The surface of the target covered by the binder has two parts: a stretch near the start of the chain, running from a helix into a loop, and a second helix much further along. The target was the cyclic nucleotide-binding domain-containing protein from Cyanobacteriota, possibly shown here as a single domain of it. The binder was a nanobody. Every structure and every binding outcome described here was predicted by computation from modelled complexes, and none was measured.

Target sequence: MNLLDTMRALASKGEVVTLRSGDVLFRSGEMGESMYGILEGTIRLTWTAKDGKEGHEDIKAGNVFGAGALVMDNHQRLGTATAAEDSRLIEMNREKFLFAMQEAPMFAVELLASVDERLRDIKLASS

Starting nanobody sequence: DVQLVESGGGLVQPGGSLRLSCAASESISGIDNVAWYRQGPGEQRELVAVINDDDETFYADSVKGRFTISRDNAKNMVYLLMSNLRPEDTAVYYCNRLMSKPWGQGTQVTVSS

Computed backbone of the complex, before any changes:
Amino acid sequence: MNLLDTMRALASKGEVVTLRSGDVLFRSGEMGESMYGILEGTIRLTWTAKDGKEGHEDIKAGNVFGAGALVMDNHQRLGTATAAEDSRLIEMNREKFLFAMQEAPMFAVELLASVDERLRDIKLASS
Amino acid sequence: DVQLVESGGGLVQPGGSLRLSCAASESISGIDNVAWYRQGPGEQRELVAVINDDDETFYADSVKGRFTISRDNAKNMVYLLMSNLRPEDTAVYYCNRLMSKPWGQGTQVTVSS
Repeated sequence: MNLLDTMRALASKGEVVTLRSGDVLFRSGEMGESMYGILEGTIRLTWTAKDGKEGHEDIKAGNVFGAGALVMDNHQRLGTATAAEDSRLIEMNREKFLFAMQEAPMFAVELLASVDERLRDIKLASS
Repeated sequence: DVQLVESGGGLVQPGGSLRLSCAASESISGIDNVAWYRQGPGEQRELVAVINDDDETFYADSVKGRFTISRDNAKNMVYLLMSNLRPEDTAVYYCNRLMSKPWGQGTQVTVSS
């Protein structure tokens, strides 16, 4: 079961989020209680680095994001998530996240792989 | 509260088939997600299959293509049809509402030559 399938398997009705192009899902500095998987569309994450430079990452359907707010003590969003096109997302709250970590062992492995791939992509793009 | 009781376990040869049953004490048409889990000897319990109230199904990669979860709301039953069984499928199998406790006693499946 891949990341999105696990998120869908654990979802209750009403945990699908629909966004129109330009809609803001969350803003930098907000407290977060969920992570998201992208069923359709594209989400742009934007942030301002300590040196004042702005960065962004586009995350496409099939991928997940937002787990940082579930694992960090302050639970804060480091960036702003905006729909770059009409999008459908699946939302996973912290309770379901912890359940998946315990009861679906490949979820943790695939989440780590997804994070590592995004880090590598950011490093390569900065070259 | 709806009670779910597992049955249908047994001893089976590799490559064999077995159908597990999950009987509910009352209507399951109002239950969102029902799951089968398994726990092998010395292993942590793992999620095996899920069926939601729209009859969408989800499977662990280790059983995908071999196991089929289904639901019969009229009979208040959820089933797990296991095909092409392997020794590593040997476990106690549990059925429960997704994320619910407590667990039942489960039903033993043993795949052995």

Residues were numbered sequentially along each chain as shown, not by an antibody scheme. In the starting model, the binder's Phe58, in CDR2, lay against the target's Met1, Asp5, Arg8 and Ala9. Nearby, binder Asp53 paired with the target's Lys13, and binder Glu56 with the target's Arg8. The side chain of binder Asn33, in CDR1, hydrogen-bonded to the backbone of the target's Ala9 and Ala11. On the second helix, Leu98 and Met99 of the binder's CDR3 met the target's Phe99, while binder Arg45, in the framework, formed a salt bridge with the target's Glu103. This nanobody was the first working design.

In the Val34Leu, Met99Phe mutant, predicted target binding diminished, and the working design was kept. Residue 34, in CDR1, had no steady target contact before or after. In CDR3, Met99 had touched the target's Glu95, Lys96 and Phe99; Phe99 of the binder kept only the last two. The modelled pose also shifted, and Leu47 of the binder lost its backbone hydrogen bond with the target's Glu103. The bulkier aromatic ring may have suited the site less well, but the two mutations were not separated.

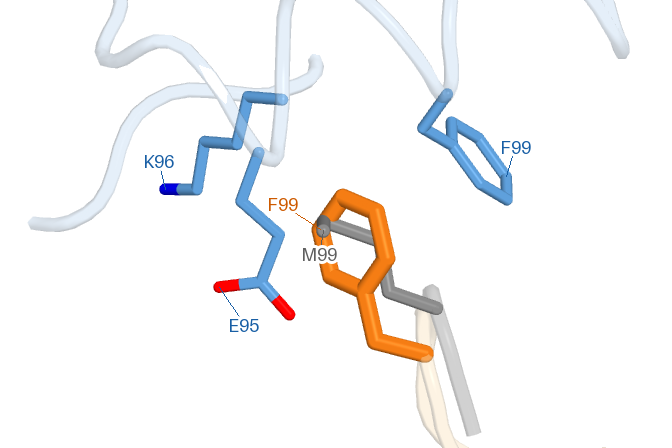
Close-up of the binder mutation Met99Phe, with the old side chain in gray, the new one in orange and the target's Glu95, Lys96 and Phe99 in blue. Only one of the repeated predictions is pictured each time, with dashes for its possible hydrogen bonds; the text counts only contacts that most of the models share.

With Phe58His adopted, the target was predicted to be held far more weakly, so the mutation was dropped. Phe58 had rested on the target's Met1, Asp5, Arg8 and Ala9, but the model could not place His58 with confidence. Histidine is smaller and more polar than phenylalanine, which probably made it a poorer partner for the nonpolar parts of this patch.

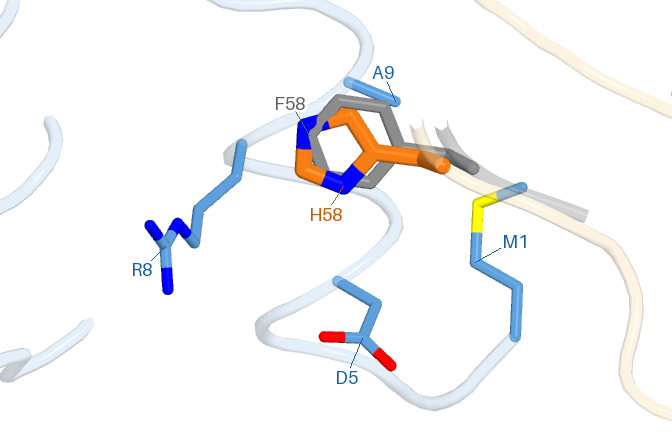
Close-up of the binder mutation Phe58His beside the target's Met1, Asp5, Arg8 and Ala9.

By the model's reckoning, the Asn33Gln, Asp53Glu mutant was a stronger binder than the working design, and it took that place. Gln33 kept the side-chain hydrogen bonds to the backbone of the target's Ala9 and Ala11, and Glu53 kept both the contact and the salt bridge with the target's Lys13. Each mutation lengthened a side chain without changing its chemical character. The contacts were the same as before, so they do not explain the gain or show which mutation brought it.

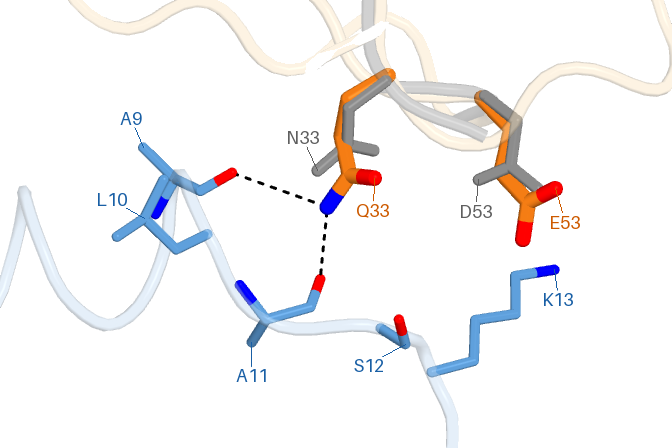
Close-up of the binder mutations Asn33Gln and Asp53Glu, with the target's Ala9, Leu10, Ala11, Ser12 and Lys13.

Predicted binding affinity following Phe58Gly turned out far lower, and the working design stood. Where Phe58 had covered four target residues, Gly58 kept only faint contact with Met1 and Ala9. Binder Gln33 also lost its hydrogen bond to the backbone of the target's Ala9, and binder Val50 no longer rested on that residue. Glycine has no side chain to fill the space left by the ring, the likeliest reason for so large a loss.

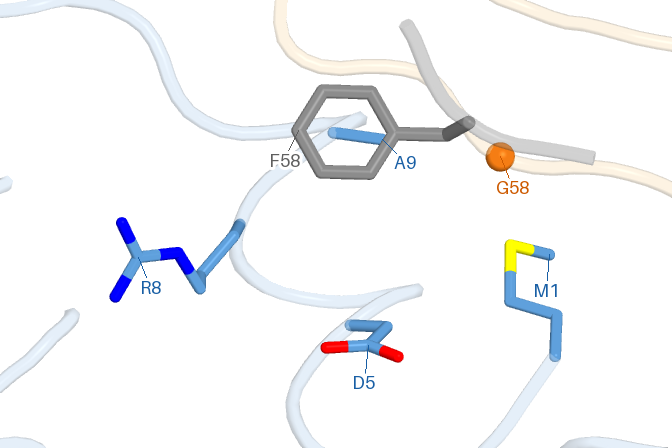
Close-up of the binder mutation Phe58Gly beside the target's Met1, Asp5, Arg8 and Ala9.

The Glu53Pro, Tyr59Arg mutant showed poorer predicted binding and was not carried forward. Both positions lie in CDR2. Pro53 had no steady contact with the target, whereas Glu53 had paired with Lys13. At position 59, a backbone-to-backbone hydrogen bond with the target's Met1 gave way to a slight touch. Proline carries no charge to pair with lysine, which may account for part of the loss; the share due to Tyr59Arg is unknown.

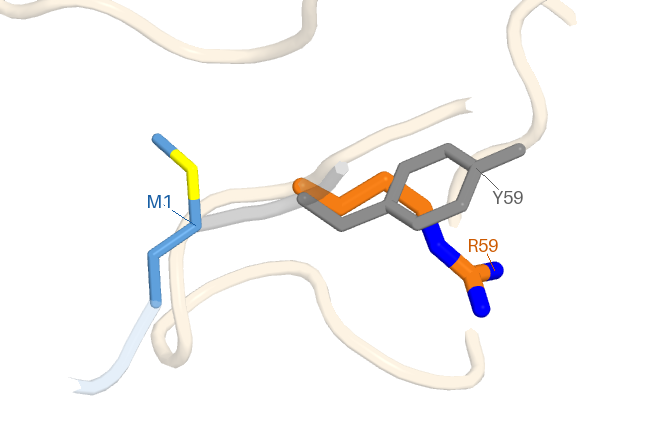
Close-up of the binder mutation Tyr59Arg and the target's Met1.

In the Val50Ile, Asp54Ser mutant, predicted target binding diminished, leaving the working design unchanged. Val50, in CDR2, had sat against the target's Ala9; Ile50 made only marginal contact with Ala9 and Leu10. Asp54 had been at the edge of the target's Lys13, and Ser54 lost even that. Further away, binder Arg45 lost its salt bridge with the target's Glu103. The larger isoleucine may have fitted less well beside Ala9, though this pair alone could not show it.

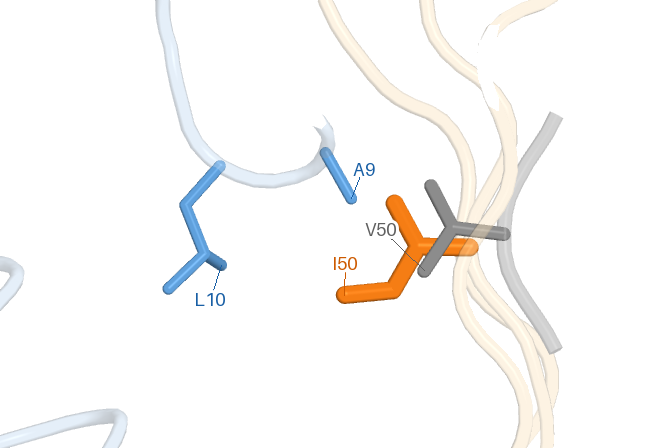
Close-up of the binder mutation Val50Ile, with the target's Ala9 and Leu10.

With Phe58Tyr and Met99Tyr adopted together, the target was predicted to be held more weakly, and neither was kept. Tyr58 touched the target's Arg8 and Ala9 but no longer Met1 or Asp5, and binder Glu56 lost its salt bridge with Arg8. Tyr99 reached the target's Leu10, Lys96 and Phe99, with a hydrogen bond to the backbone of Leu10, but gave up Glu95. Both tyrosines added polarity where nonpolar side chains had been, a possible but unseparated cause.

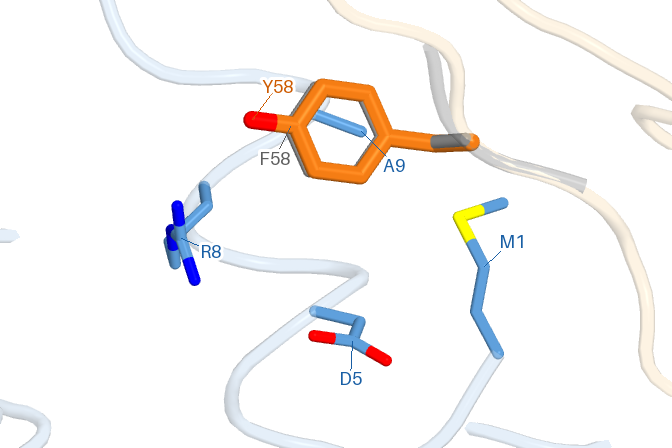
Close-up of the binder mutation Phe58Tyr beside the target's Met1, Asp5, Arg8 and Ala9.

By the model's reckoning, the Gln33Phe, Phe58His mutant was a far weaker binder than the working design, which remained in place. Neither new side chain could be positioned reliably, so the previous contacts of Gln33 with the backbone of the target's Ala9 and Ala11, and of Phe58 with its four neighbors, had no dependable replacement. Phenylalanine cannot hydrogen-bond through its side chain as glutamine did. However, Phe58His alone had already brought a large predicted loss, so the effect of Phe33 cannot be read from this mutant.

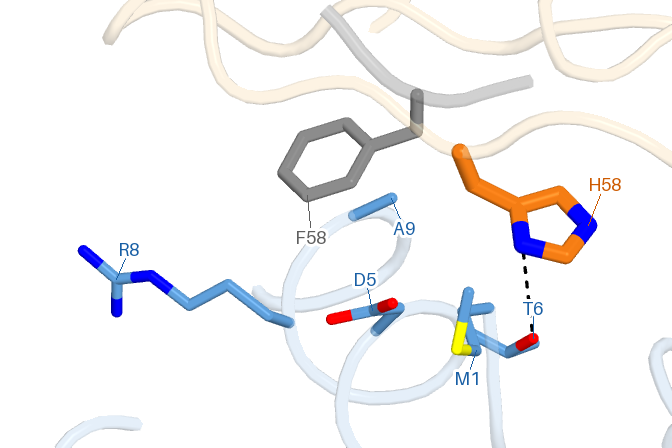
Close-up of the binder mutation Phe58His, with the target's Met1, Asp5, Thr6, Arg8 and Ala9.

Predicted binding affinity following Glu53Asp and Leu98Phe turned out far lower, and the pair was set aside. Asp53 still touched the target's Lys13 but no longer formed the salt bridge. Phe98, in CDR3, met the same target residues as Leu98 had, Leu10 and Phe99. The pose shifted around them, and binder Arg45 lost its salt bridge with the target's Glu103. The greater bulk of Phe98 may have forced that shift, although Glu53Asp could also have contributed.

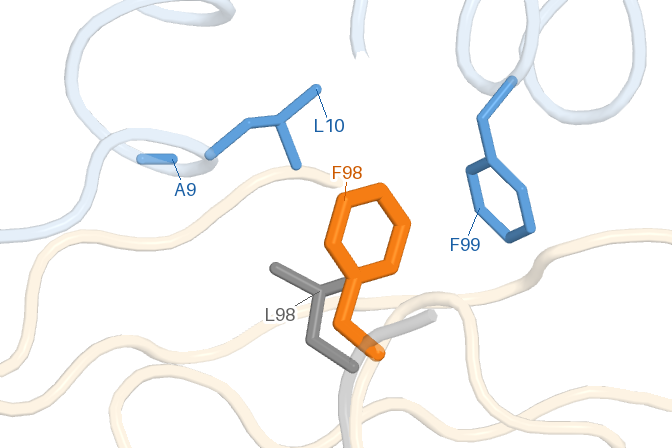
Close-up of the binder mutation Leu98Phe, with the target's Ala9, Leu10 and Phe99.

The Val50Ile mutant, this time with no companion, showed poorer predicted binding, and valine was retained. As before, Ile50 made only weak contact with the target's Ala9 and Leu10 in place of Val50's firmer contact with Ala9. The binder's Phe58 lost touch with the target's Asp5, and binder Tyr59 lost its backbone hydrogen bond with Met1. The result was consistent with isoleucine being slightly too large here, and it showed that this mutation was unfavorable by itself in the model.

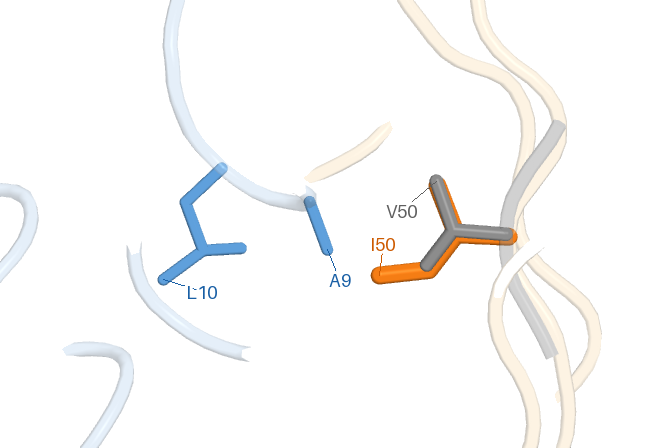
Close-up of the single binder mutation Val50Ile, with the target's Ala9 and Leu10.

In the Tyr59Ile, Leu98Gln mutant, predicted target binding diminished greatly, and the working design was kept. The model placed neither new side chain confidently. Before, Tyr59 had shared a backbone hydrogen bond with the target's Met1, and Leu98 had lain against the target's Leu10 and Phe99. Polar glutamine probably suited those two nonpolar residues poorly, but the cost of each mutation was not resolved.

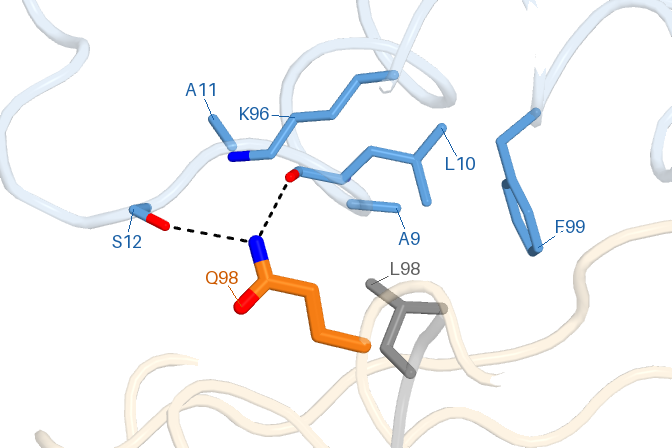
Close-up of the binder mutation Leu98Gln, with the target's Ala9, Leu10, Ala11, Ser12, Lys96 and Phe99.

With Asp54Tyr and Leu98Gln adopted, the target was predicted to be held far more weakly, so both were rejected. Tyr54 gained contact with the target's Lys13, but Gln98 had no steady contact where Leu98 had met Leu10 and Phe99. The pose shifted, and binder Tyr37 also came away from Phe99 of the target. The loss again fits a polar side chain being unsuited to a nonpolar spot, with the caveat that Asp54Tyr was present too.

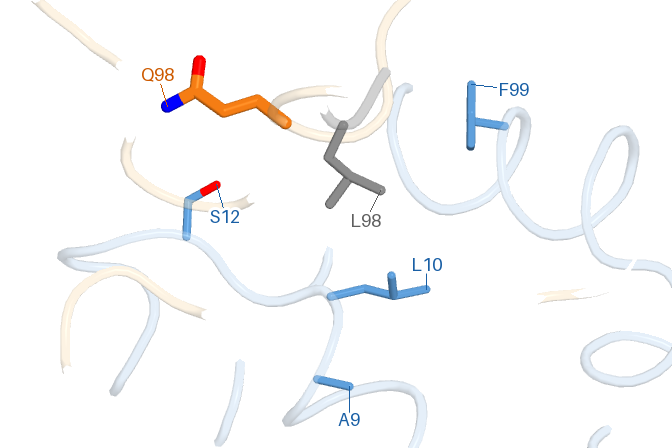
Close-up of the binder mutation Leu98Gln, with the target's Ala9, Leu10, Ser12 and Phe99.

By the model's reckoning, the Leu98Ile mutant was a stronger binder than the working design, and it became the new one. Ile98 touched the same target residues as Leu98, namely Leu10 and Phe99. Elsewhere, binder Gln33 gained a hydrogen bond to the backbone of the target's Leu10 and binder Tyr37 gained contact with Glu103, while Tyr59 lost its backbone hydrogen bond with Met1. Isoleucine preserved the size and nonpolar character of leucine, but the contacts gave no clear reason for its advantage.

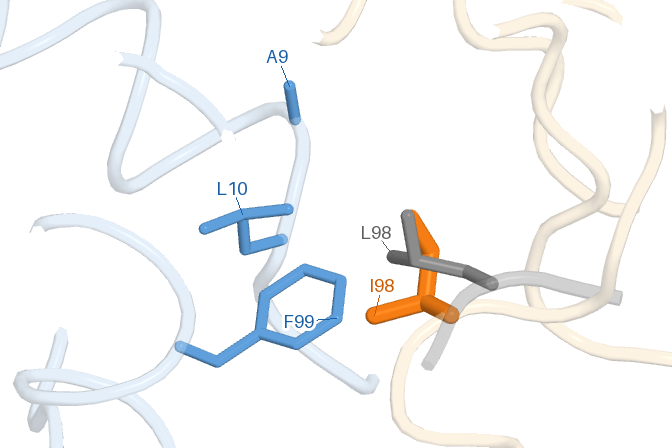
Close-up of the binder mutation Leu98Ile, with the target's Ala9, Leu10 and Phe99.

Predicted binding affinity following Asp32Glu and Ser100Ala turned out higher, and both mutations entered the working design. Asp32, in CDR1, had only grazed the target's Ser12 and Lys13. Glu32 rested against Ser12, hydrogen-bonded to it, and formed a side-chain hydrogen bond to the backbone of Lys13. Residue 100, in CDR3, had no steady target contact in either form. The longer acidic side chain plausibly helped by reaching further, although Ser100Ala was not tested separately.

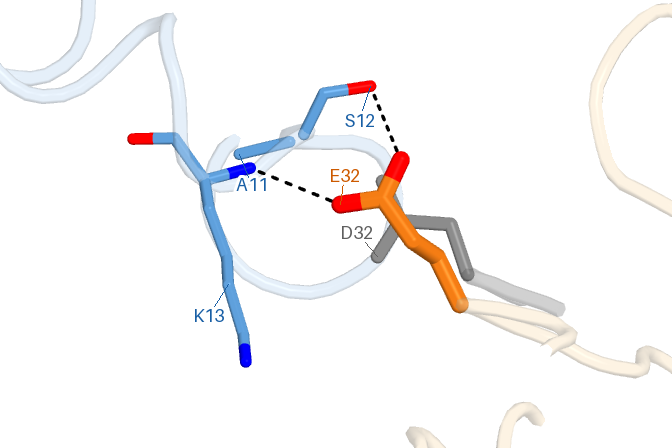
Close-up of the binder mutation Asp32Glu, with the target's Ala11, Ser12 and Lys13.

The Gln33Lys mutant showed poorer predicted binding, and glutamine stayed. Lys33 touched the target's Ala9, Leu10 and Ala11 but kept only the hydrogen bond to the backbone of Ala11, losing the one to Ala9. Binder Glu53 also lost its salt bridge with the target's Lys13, and binder Glu32 its contact with Ser12. The extra positive charge, added near a region that already held Lys13, may have disturbed these interactions.

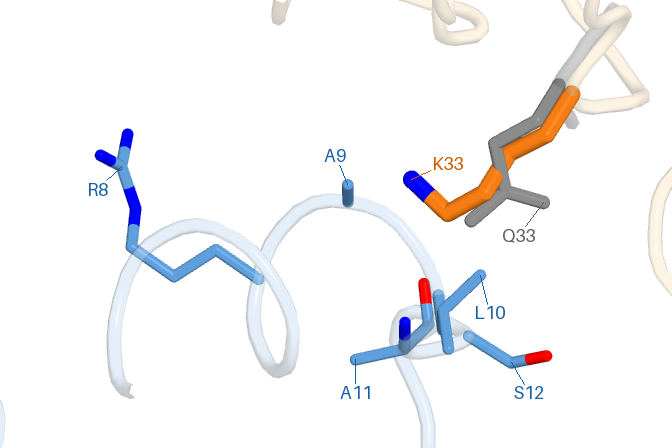
Close-up of the binder mutation Gln33Lys, with the target's Arg8, Ala9, Leu10, Ala11 and Ser12.

In the Asp55Gly mutant, predicted target binding was preserved at about the same level, and the working design was left as it was. Neither Asp55 nor Gly55 had steady contact with the target, although the position lies in CDR2. With no contact to lose, the removal of a charged side chain apparently mattered little.

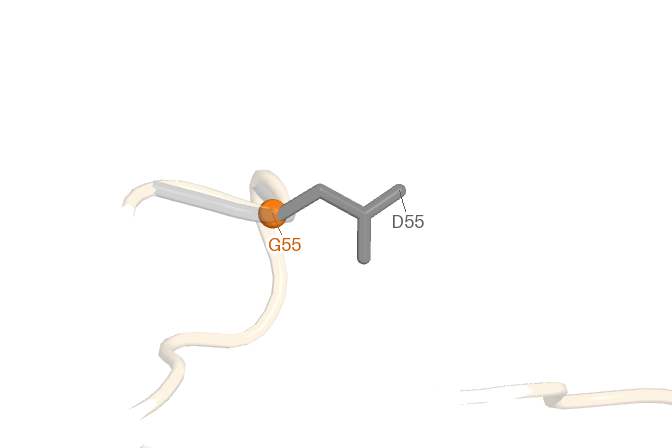
Close-up of the binder mutation Asp55Gly, with no target residue near enough to be drawn.

With Gln33His and Glu53Asp adopted, the target was predicted to be held more weakly, and neither was retained. His33 kept the hydrogen bonds to the backbone of the target's Ala9 and Ala11 and added contact with Leu10. Asp53 kept the salt bridge with Lys13 but lost some of the surrounding contact. The shorter acid may have covered Lys13 less fully, but the contacts explained little of the loss and could not divide it between the mutations.

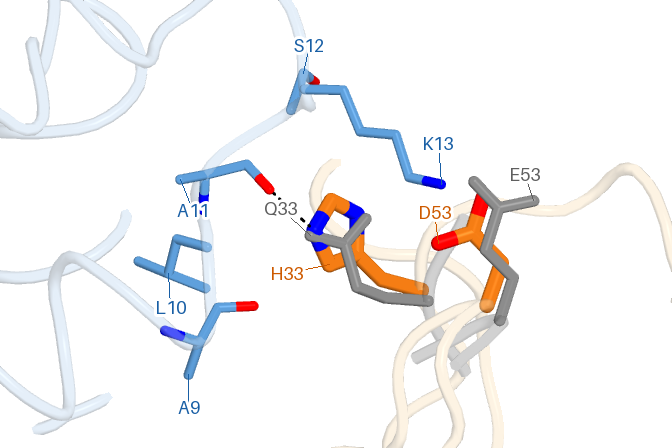
Close-up of the binder mutations Gln33His and Glu53Asp, with the target's Ala9, Leu10, Ala11, Ser12 and Lys13.

By the model's reckoning, the Met99Gln mutant was a weaker binder than the working design, so methionine was kept. Gln99 touched only the target's Phe99, where Met99 had also reached Glu95 and Lys96. The pose shifted, and binder Arg45 lost its salt bridge with the target's Glu103. Glutamine is similar in length to methionine but more polar, which probably made it a less suitable neighbor for the aromatic ring of Phe99.

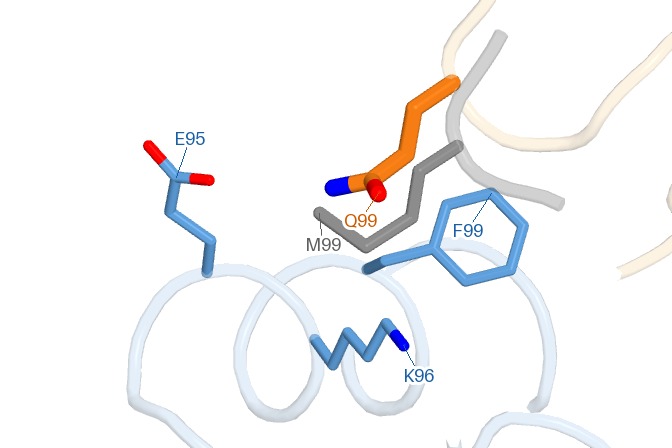
Close-up of the binder mutation Met99Gln, with the target's Glu95, Lys96 and Phe99.

Predicted binding affinity following Glu56Ser and Phe58Tyr turned out far lower, and the working design was unchanged. Ser56 made no steady contact, so the salt bridge between Glu56 and the target's Arg8 was gone. Tyr58 stayed against Met1, Asp5 and Ala9 and hydrogen-bonded to the backbone of Asp5, but it left Arg8. Serine's lack of charge likely contributed to the loss, though Phe58Tyr may have as well.

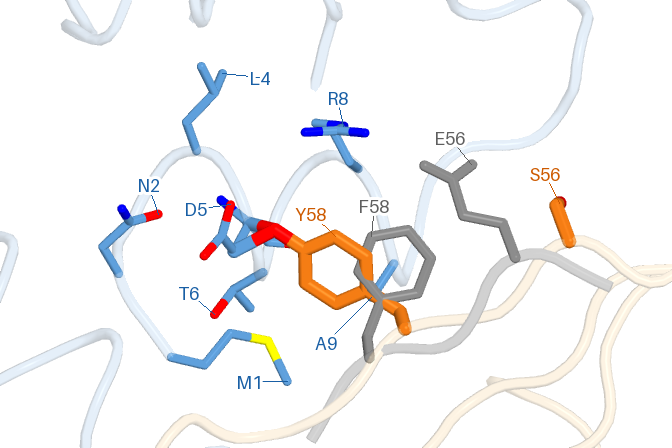
Close-up of the binder mutations Glu56Ser and Phe58Tyr, with the target's Met1, Asn2, Leu4, Asp5, Thr6, Arg8 and Ala9.

The best design overall was therefore the one carrying Asp32Glu, Asn33Gln, Asp53Glu, Leu98Ile and Ser100Ala. It was predicted to bind far better than the starting nanobody, and its modelled interface was confident.

Final nanobody sequence: DVQLVESGGGLVQPGGSLRLSCAASESISGIEQVAWYRQGPGEQRELVAVINEDDETFYADSVKGRFTISRDNAKNMVYLLMSNLRPEDTAVYYCNRIMAKPWGQGTQVTVSS

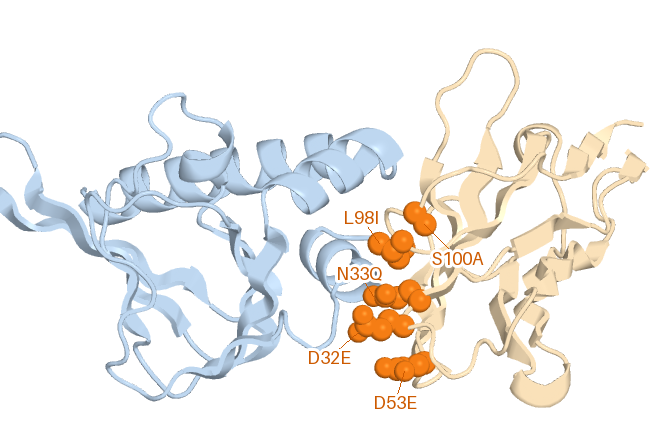
The whole final complex, with the target in pale blue, the binder in pale orange and the side chains that differ from the start as orange spheres.

For this target, the predictions favored a binder with a large aromatic side chain at position 58, over the target's Met1, Asp5, Arg8 and Ala9. Phenylalanine was best there: glycine and histidine were each far worse alone, and tyrosine appeared only in weaker pairs. Position 98 called for a compact nonpolar side chain against the target's Leu10 and Phe99, with isoleucine preferred to leucine; phenylalanine and glutamine fared badly, but always in company. Methionine was favored at 99 and valine at 50, since glutamine and isoleucine, respectively, lowered predicted binding by themselves.

Around the target's loop, the predictions favored glutamine at 33, hydrogen-bonding to the backbone of Ala9 and Ala11, and they disfavored lysine there. Glutamate at 53, facing Lys13, did better than aspartate in every comparison, though never in isolation. Glutamate at 32, near Ser12 and Lys13, was also favored, with its share of the gain unproven. Glutamate at 56 is worth keeping opposite Arg8, a more tentative lesson because its loss was tested only alongside Phe58Tyr. Position 55 appeared tolerant. The main things to avoid were an empty or polar replacement for Phe58 and, with less certainty, polar side chains against the target's Leu10 and Phe99 or the loss of acidic partners for its Arg8 and Lys13.